The target is a PAS domain-containing protein from an unclassified Leptolyngbya, and the sequence used may be just one domain of it.

Target sequence: MMRIFAFLERDAILQQLIEGVIVTDVKGRITFVNDAASRLHGVAKLDVLPEDYSEMYHLYTEEGHPYPAAELPLSRAVLKDEVVKEARWRIRRSDGTEILVEGNARPVYDEQGRKIAAVLTLRAL

The binder is a nanobody, numbered sequentially along its chain.

Starting sequence: EVQLVESGGGLVQTGDSLRLSCAASGSTSTFGYMAWFRQAPGKQRELVARVLSDGDTNYADFAKVRFTISRDTAKQTVYLQMSSLRPEDTAVYYCAVAVYGIQYWGQGTQVTVSS

Modelled complex:
Amino acid sequence: MMRIFAFLERDAILQQLIEGVIVTDVKGRITFVNDAASRLHGVAKLDVLPEDYSEMYHLYTEEGHPYPAAELPLSRAVLKDEVVKEARWRIRRSDGTEILVEGNARPVYDEQGRKIAAVLTLRAL
Amino acid sequence: EVQLVESGGGLVQTGDSLRLSCAASGSTSTFGYMAWFRQAPGKQRELVARVLSDGDTNYADFAKVRFTISRDTAKQTVYLQMSSLRPEDTAVYYCAVAVYGIQYWGQGTQVTVSS
Repeated sequence: MMRIFAFLERDAILQQLIEGVIVTDVKGRITFVNDAASRLHGVAKLDVLPEDYSEMYHLYTEEGHPYPAAELPLSRAVLKDEVVKEARWRIRRSDGTEILVEGNARPVYDEQGRKIAAVLTLRAL
Repeated sequence: EVQLVESGGGLVQTGDSLRLSCAASGSTSTFGYMAWFRQAPGKQRELVARVLSDGDTNYADFAKVRFTISRDTAKQTVYLQMSSLRPEDTAVYYCAVAVYGIQYWGQGTQVTVSS
């Protein structure tokens, strides 16, 4: 009962953060996209694996090329255990607008040091 | 394969300091973290301190004031500086690292703090 309320509170907090938040499981499958991340991308597709991030979320390099999926900050965090800070990329929305974002990605470890997730935070520049 | 070599444990008196060292080999990639855990007899293994690949650190509450974790990335070595040691710090201290989703453990080094 206490655990259920704690989960509900954490979900509400994550949904209402000013920065975008995307969370994955240990294989990189997207399990959570908060409201801010949904607005930044114009999409909030779950169950997307790392090889499909760039295409499904419309991600481009600062130079305007399709972002190589394996080099995306979230891919590096979940697959390689990298912490990536202050990375920049472009998002092209279905309405034709394009924005530049800055984000941070990192693996999440439990108290025993095992990886349980990866998280990306991002904001518009 | 990743191999960990720990050193610096031993028998000391209450109030003493010790520096634990753990050298990692067998990986060309930066570790996602390097960490120290400890296990006292009859207790579960617990995190002491962890340093992530970007240098951010996490400490257990009991370690925040008295212990400092640091890393030399060029040598792939992690250190635990322990100060003001107490008998309750007596434990086997284990080095641990993570890379590519795999967690590796050292053999442990005994730290014994006498009254």

The site combines strands and loops in two stretches of the target, D81 to K85 and R106 to K115. The nanobody meets it mainly through its three CDR loops. All structures and binding changes here come from computer prediction, not from the laboratory.

## Variant 1

The binder receives G to F at position 32, Y to M at 33, L to V at 52 and D to A at 54. In simulations, this variant is predicted to bind less favorably than the starting design, and no reliable pose emerges. Originally, Y33 and L52 rest against target Y109, and D54 forms a salt bridge with target K85. With all three altered, no single cause can be assigned.

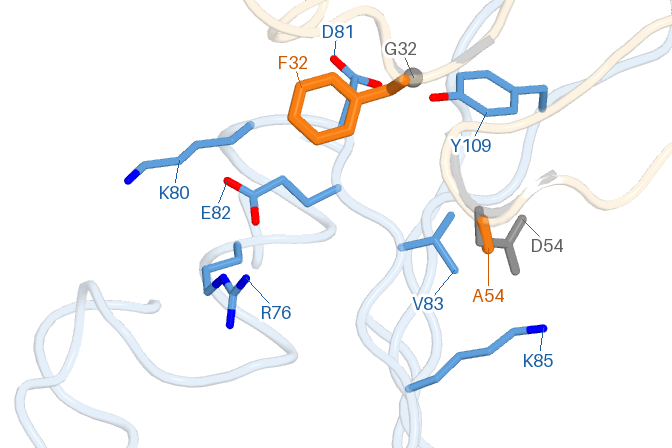
Positions 32 (G to F) and 54 (D to A) are overlaid on the earlier pose near target D81, K85 and Y109, with old side chains gray, new ones orange and target residues blue. Dashes in these pictures mark polar contacts in a single prediction; only those that persist from model to model count as bonds in the text.

## Variant 2

With D to S at position 54 alone, the binder is predicted to hold the target less strongly than the running best, still the starting design. Its placement becomes uncertain. This CDR2 aspartate touches target V83 and pairs with K85, so the lost charge probably matters in this background.

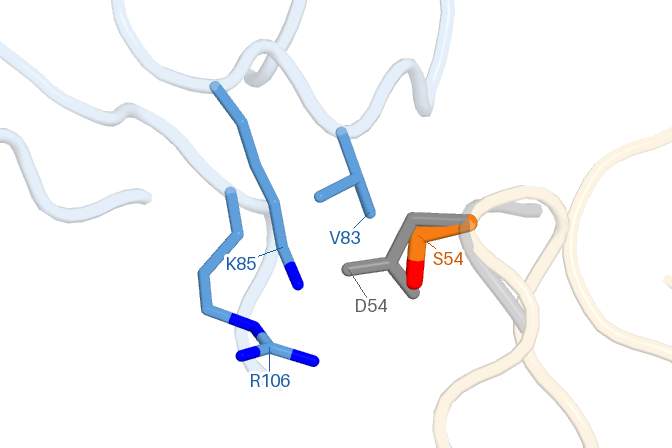
D to S at 54 is overlaid on the earlier pose beside target V83 and K85.

## Variant 3

Following G to K at position 32, R to W at 50, D to F at 54 and G to H at 101, predicted affinity turns out lower, with no dependable pose. The replaced R50 hydrogen-bonds to the backbone of target D110, and the G101 backbone bonds to target D81. Added bulk or lost polar contacts could be responsible.

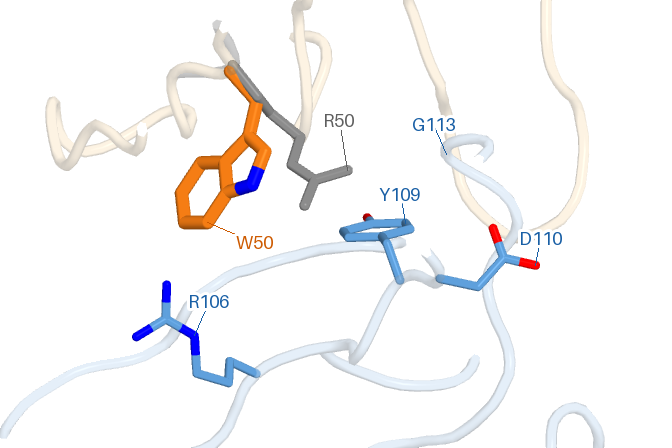
R to W at 50 is overlaid on the earlier pose near target Y109 and D110.

## Variant 4

Together, G to A at position 32, R to K at 50, D to N at 54 and D to Q at 56 seem to hurt modelled binding and leave the pose unresolved. Both aspartates pair with target K85, and D56 also with R106. Amides keep the polarity but lack the charge, a plausible contributor.

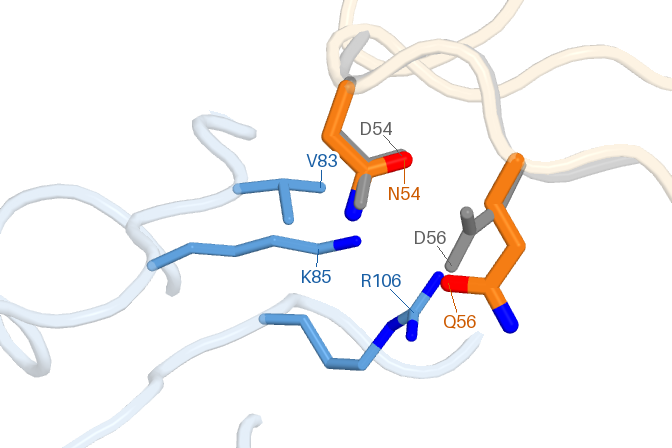
D to N at 54 and D to Q at 56 are overlaid on the earlier pose by target K85 and R106.

## Variant 5

Per the model, binding after D to N at position 54 moves downward, again without a trustworthy pose. Asparagine is nearly the shape of aspartate, which suggests that the starting design depends on this charge facing target K85.

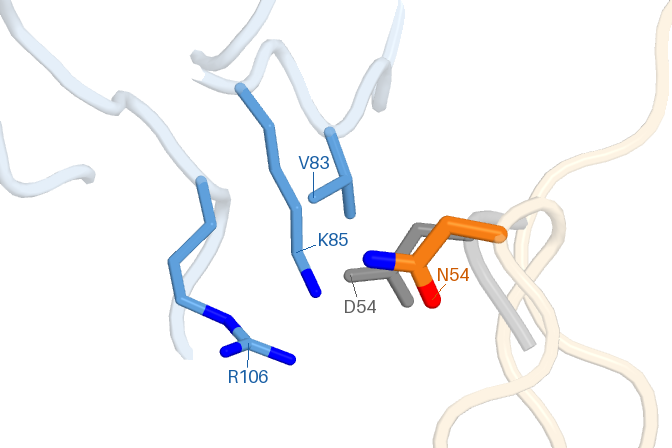
D to N at 54 is overlaid on the earlier pose beside target V83 and K85.

## Variant 6

The mutation is N to E at position 58, and the predicted outcome is an improvement. In CDR2, N58 has no lasting target contact, whereas the longer, acidic E58 forms a salt bridge with target R106, the likely source of the gain. Binder D56 gives up its own bridge to R106, and L52 shifts from target Y109 to V83. E58 is carried forward.

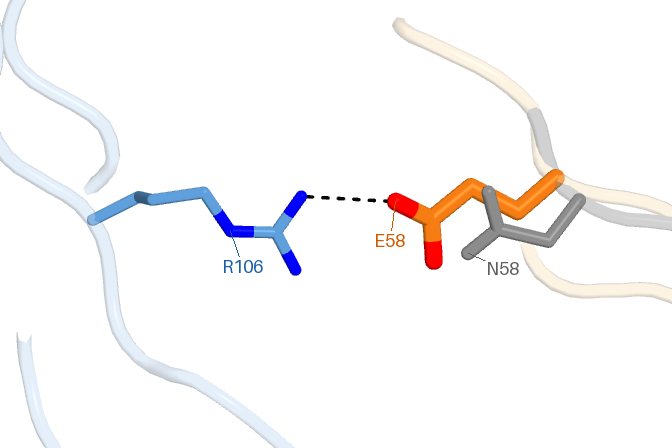
N to E at 58 is shown with target R106.

## Variant 7

In simulations, the variant with Y to F at position 33 is predicted to bind far less favorably than the running best, and its pose is unreliable. In CDR1, Y33 lies against target Y109 and G113 and hydrogen-bonds to the G113 backbone. Only the hydroxyl is removed, so that bond appears to be an anchor.

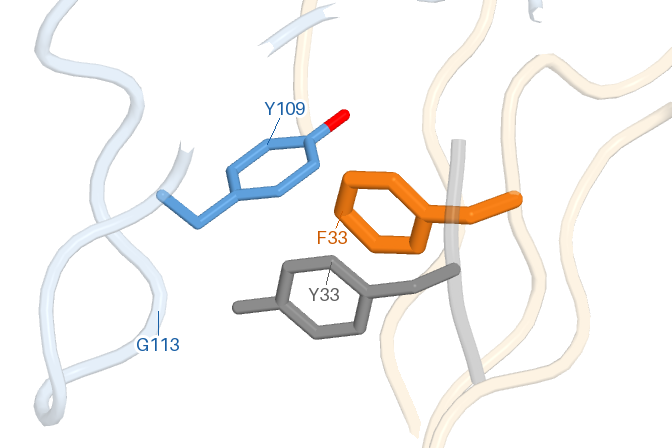
Y to F at 33 is shown with target Y109 and G113.

## Variant 8

With D to S at position 54, now alongside E58, the binder is expected to bind far less strongly, and no clear pose forms. Serine cannot preserve the salt bridge to target K85, and the new pairing with R106 apparently does not compensate.

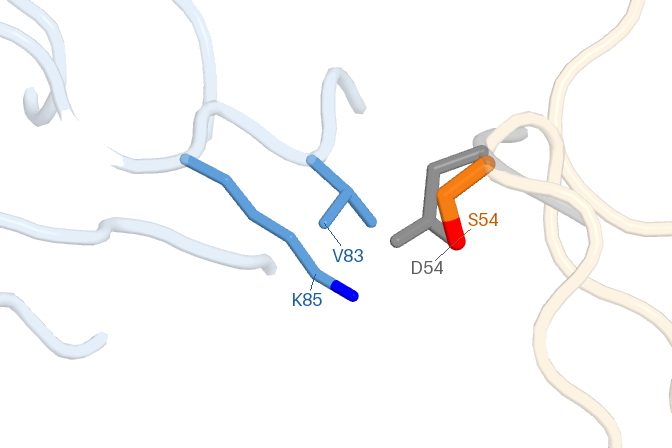
D to S at 54 is overlaid on the earlier pose next to target V83 and K85.

## Variant 9

Predicted affinity following R to W at position 50, L to F at 52, D to Y at 54 and V to H at 99 turns out lower. W50 contacts target Y109 and G113, F52 moves from V83 to Y109, and Y54 rests on V83 and K85. H99 only grazes D81, as valine does. The salt bridges from positions 54 and 58 both disappear, and aromatic packing seemingly cannot replace them.

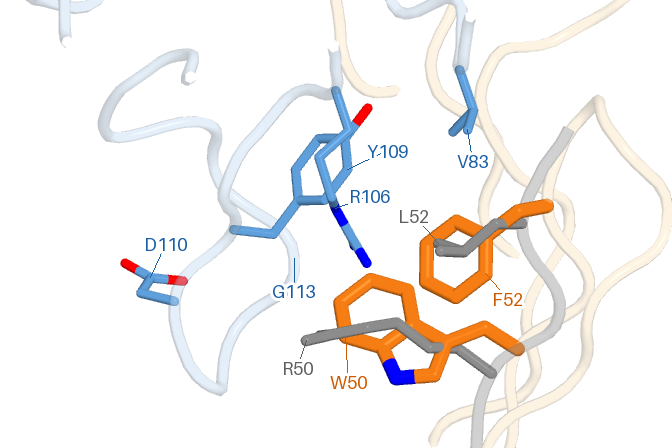
R to W at 50 and L to F at 52 are shown near target V83, R106 and Y109.

## Variant 10

In the model, G to D at position 101 seems to help binding. This CDR3 position loses its backbone hydrogen bond to target D81 and only brushes K115, while binder S53 gains a bond to the D81 backbone. Binder contacts from R45 to target Q112 and from Y100 to K80 also lapse. These exchanges do not clearly explain the gain. D101 joins E58 in the running best.

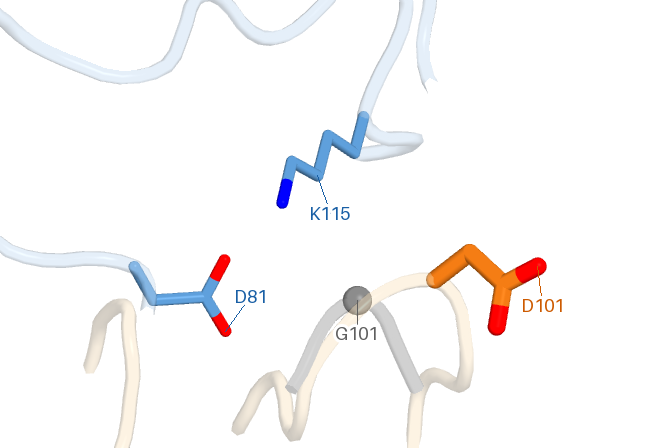
G to D at 101 is shown with target D81 and K115.

## Variant 11

Per the model, binding after Y to F at position 33, S to T at 53, E to R at 58 and Y to F at 100 drops sharply, with no settled pose. Losing the Y33 hydroxyl may suffice, as in variant 7. R58 also puts a positive charge where glutamate pairs with target R106. The changes at 53 and 100, both bonded to target D81 beforehand, cannot be judged separately.

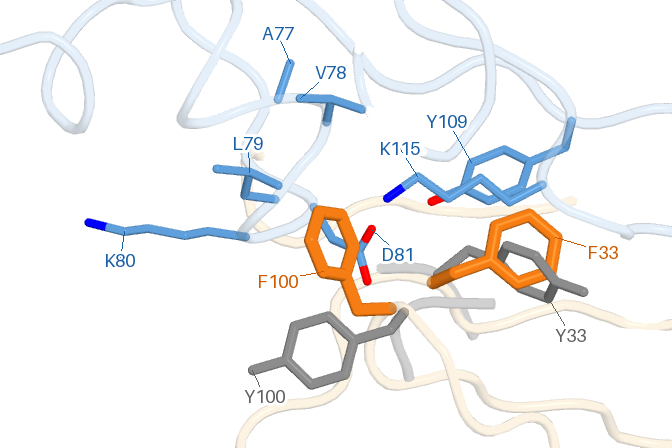
Y to F at 33 and at 100 are overlaid on the earlier pose near target L79, D81 and Y109.

## Variant 12

The mutation is G to Y at position 32, and the predicted outcome is a steep decline, without a credible pose. G32 makes only glancing contact with target D81 and Y109. There may be little room here, or CDR1 may need a backbone shape that favors glycine.

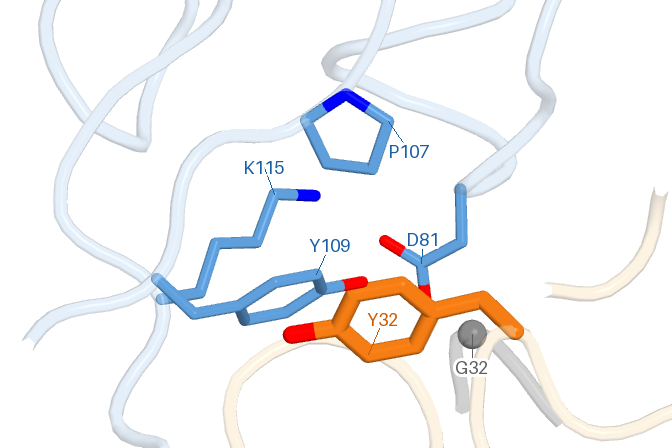
G to Y at 32 is overlaid on the earlier pose near target D81 and Y109.

## Variant 13

In simulations, the variant with S to G at position 29, D to S at 54, A to F at 98 and I to K at 102 is predicted to bind more favorably than the running best. In CDR3, A98 scarcely reaches target Y109, but F98 packs against D81, Y109 and K115. Binder D101 now forms a salt bridge with K115, despite lying near the like-charged D81, and R50 gains a bond to the Y109 backbone. The Y100 backbone bond to D81 is lost, and positions 29 and 102 have no steady contact before or after.

S54 still touches target V83 but gives up the bridge to K85, a change that is unfavorable on its own in earlier backgrounds. The new contacts plausibly offset it, although no mutation is isolated. All four are carried forward.

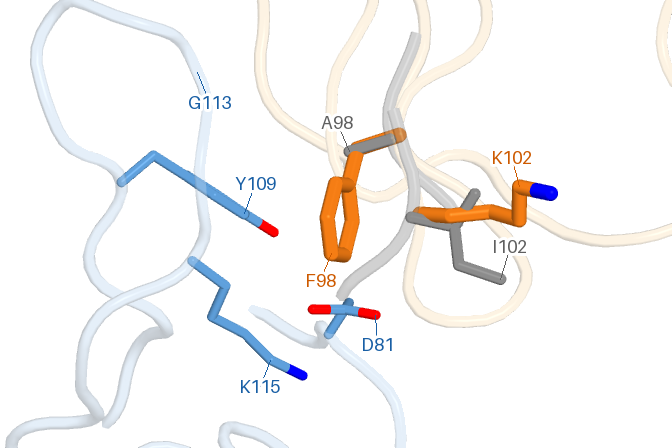
A to F at 98 and I to K at 102 are shown with target D81, Y109 and K115.

## Variant 14

With G to N at position 32, D to Y at 56, F to L at 98 and D to N at 101, predicted binding is far weaker and the pose doubtful. The acids that pair with target K85 and K115 are both gone, as are the ring at 98 and the glycine at 32. Any of these could contribute.

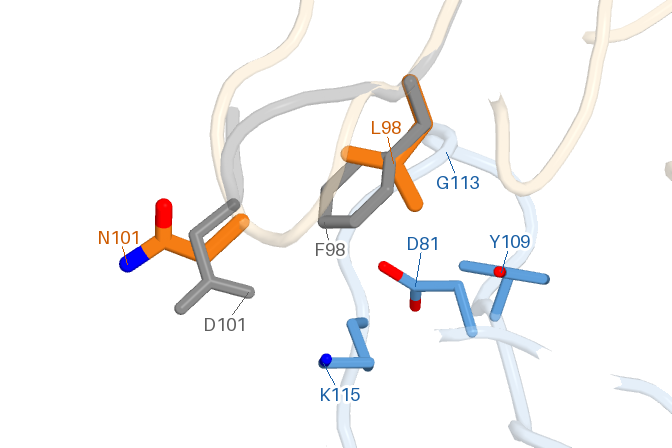
F to L at 98 and D to N at 101 are overlaid on the earlier pose by target D81, Y109 and K115.

## Variant 15

Computed affinity following G to H at position 32, Y to F at 33, L to N at 52 and D to N at 56 turns out much lower, with no firm placement. Besides altering two sensitive CDR1 positions, the variant removes the charge facing target K85 and makes the residue against V83 and Y109 polar. Their shares cannot be separated.

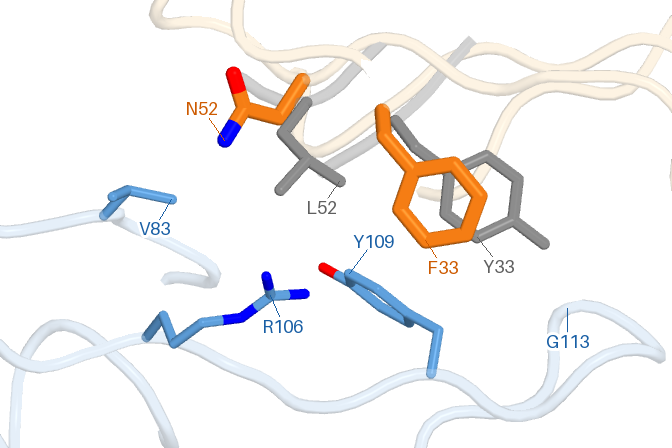
L to N at 52 and Y to F at 33 are overlaid on the earlier pose near target V83, Y109 and G113.

## Variant 16

Together, Y to L at position 33, R to K at 50, S to G at 54 and D to E at 56 seem to hurt modelled binding severely, leaving the pose undetermined. Charges are preserved, but leucine cannot reproduce the Y33 bond to target G113. Lysine may also fail to match the bonds from R50 to the backbone of target Y109 and D110.

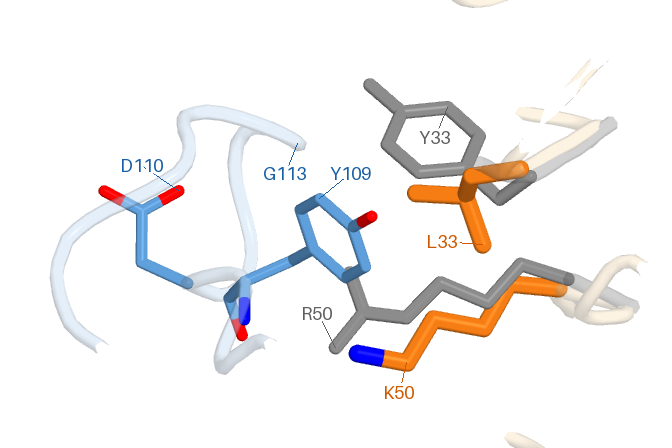
R to K at 50 and Y to L at 33 are overlaid on the earlier pose by target Y109, D110 and G113.

## Variant 17

Per the model, binding after F to Y at position 98 stays about level. Either ring lies against target D81, Y109 and K115, so the hydroxyl appears tolerated but adds little. The running best keeps F98.

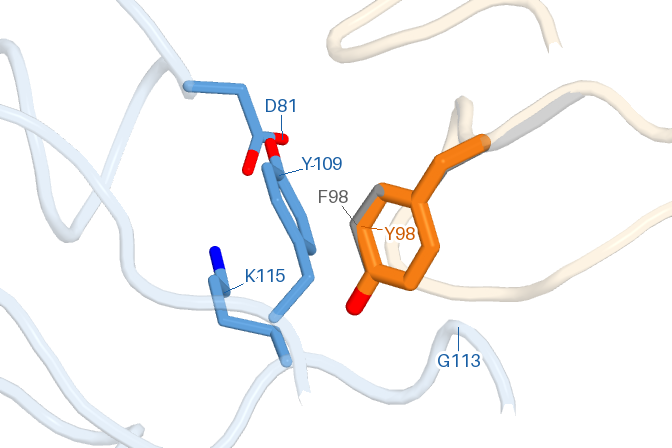
F to Y at 98 is shown with target D81, Y109 and K115.

## Variant 18

The mutation is G to D at position 32, and the predicted outcome is a large decline, with no reliable pose. Aspartate could repel nearby target D81, but neutral tyrosine also fares badly here, so a need for glycine's small size or flexibility fits better.

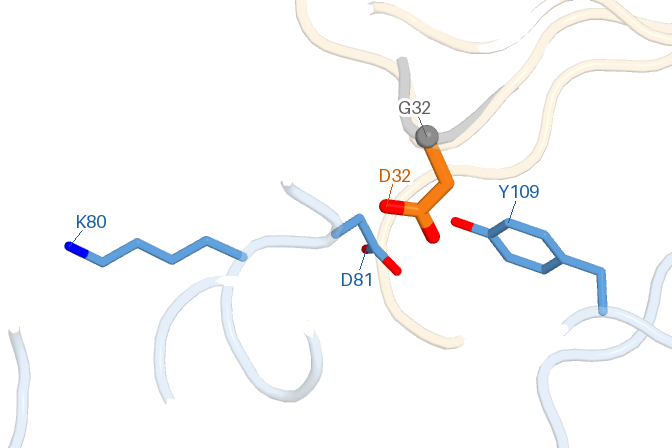
G to D at 32 is overlaid on the earlier pose near target D81 and Y109.

## What the target favors

The best design is variant 13, which carries G29, S54, E58, F98, D101 and K102. It is predicted to bind far better than the starting design, with a confidently modelled interface.

Final sequence: EVQLVESGGGLVQTGDSLRLSCAASGSTGTFGYMAWFRQAPGKQRELVARVLSSGDTEYADFAKVRFTISRDTAKQTVYLQMSSLRPEDTAVYYCAVFVYDKQYWGQGTQVTVSS

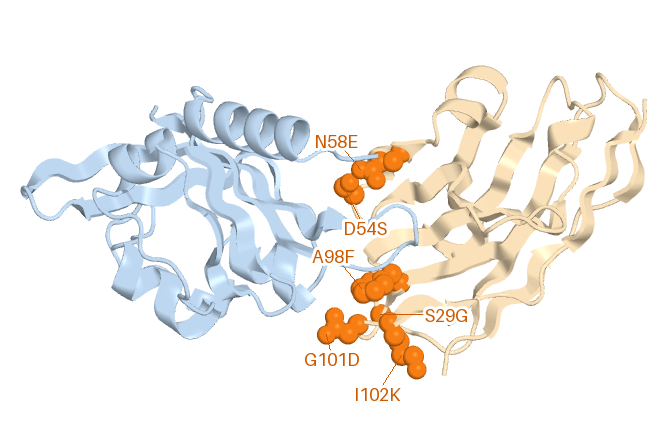
The final complex shows the target in pale blue, the binder in pale orange and the side chains changed from the start as orange spheres.

The predictions favor a binder that surrounds target Y109 with Y33, R50, L52 and an aromatic ring at 98, either F or Y. Hydrogen bonds to the target backbone accompany this packing: Y33 and Q103 to G113, R50 to Y109 and D110, and S53 to D81. Around this center, acidic side chains meet the target's positive charges, with D56 at K85, E58 at R106 and D101 at K115. Of these pairings, E58 has the clearest support from a single mutation.

The predictions argue against replacing G32, removing the Y33 hydroxyl or trading the CDR2 salt bridges for aromatic bulk. Position 54 depends on context: removing its charge alone is unfavorable in the early designs, and serine appears in an improved design only alongside the added CDR3 contacts.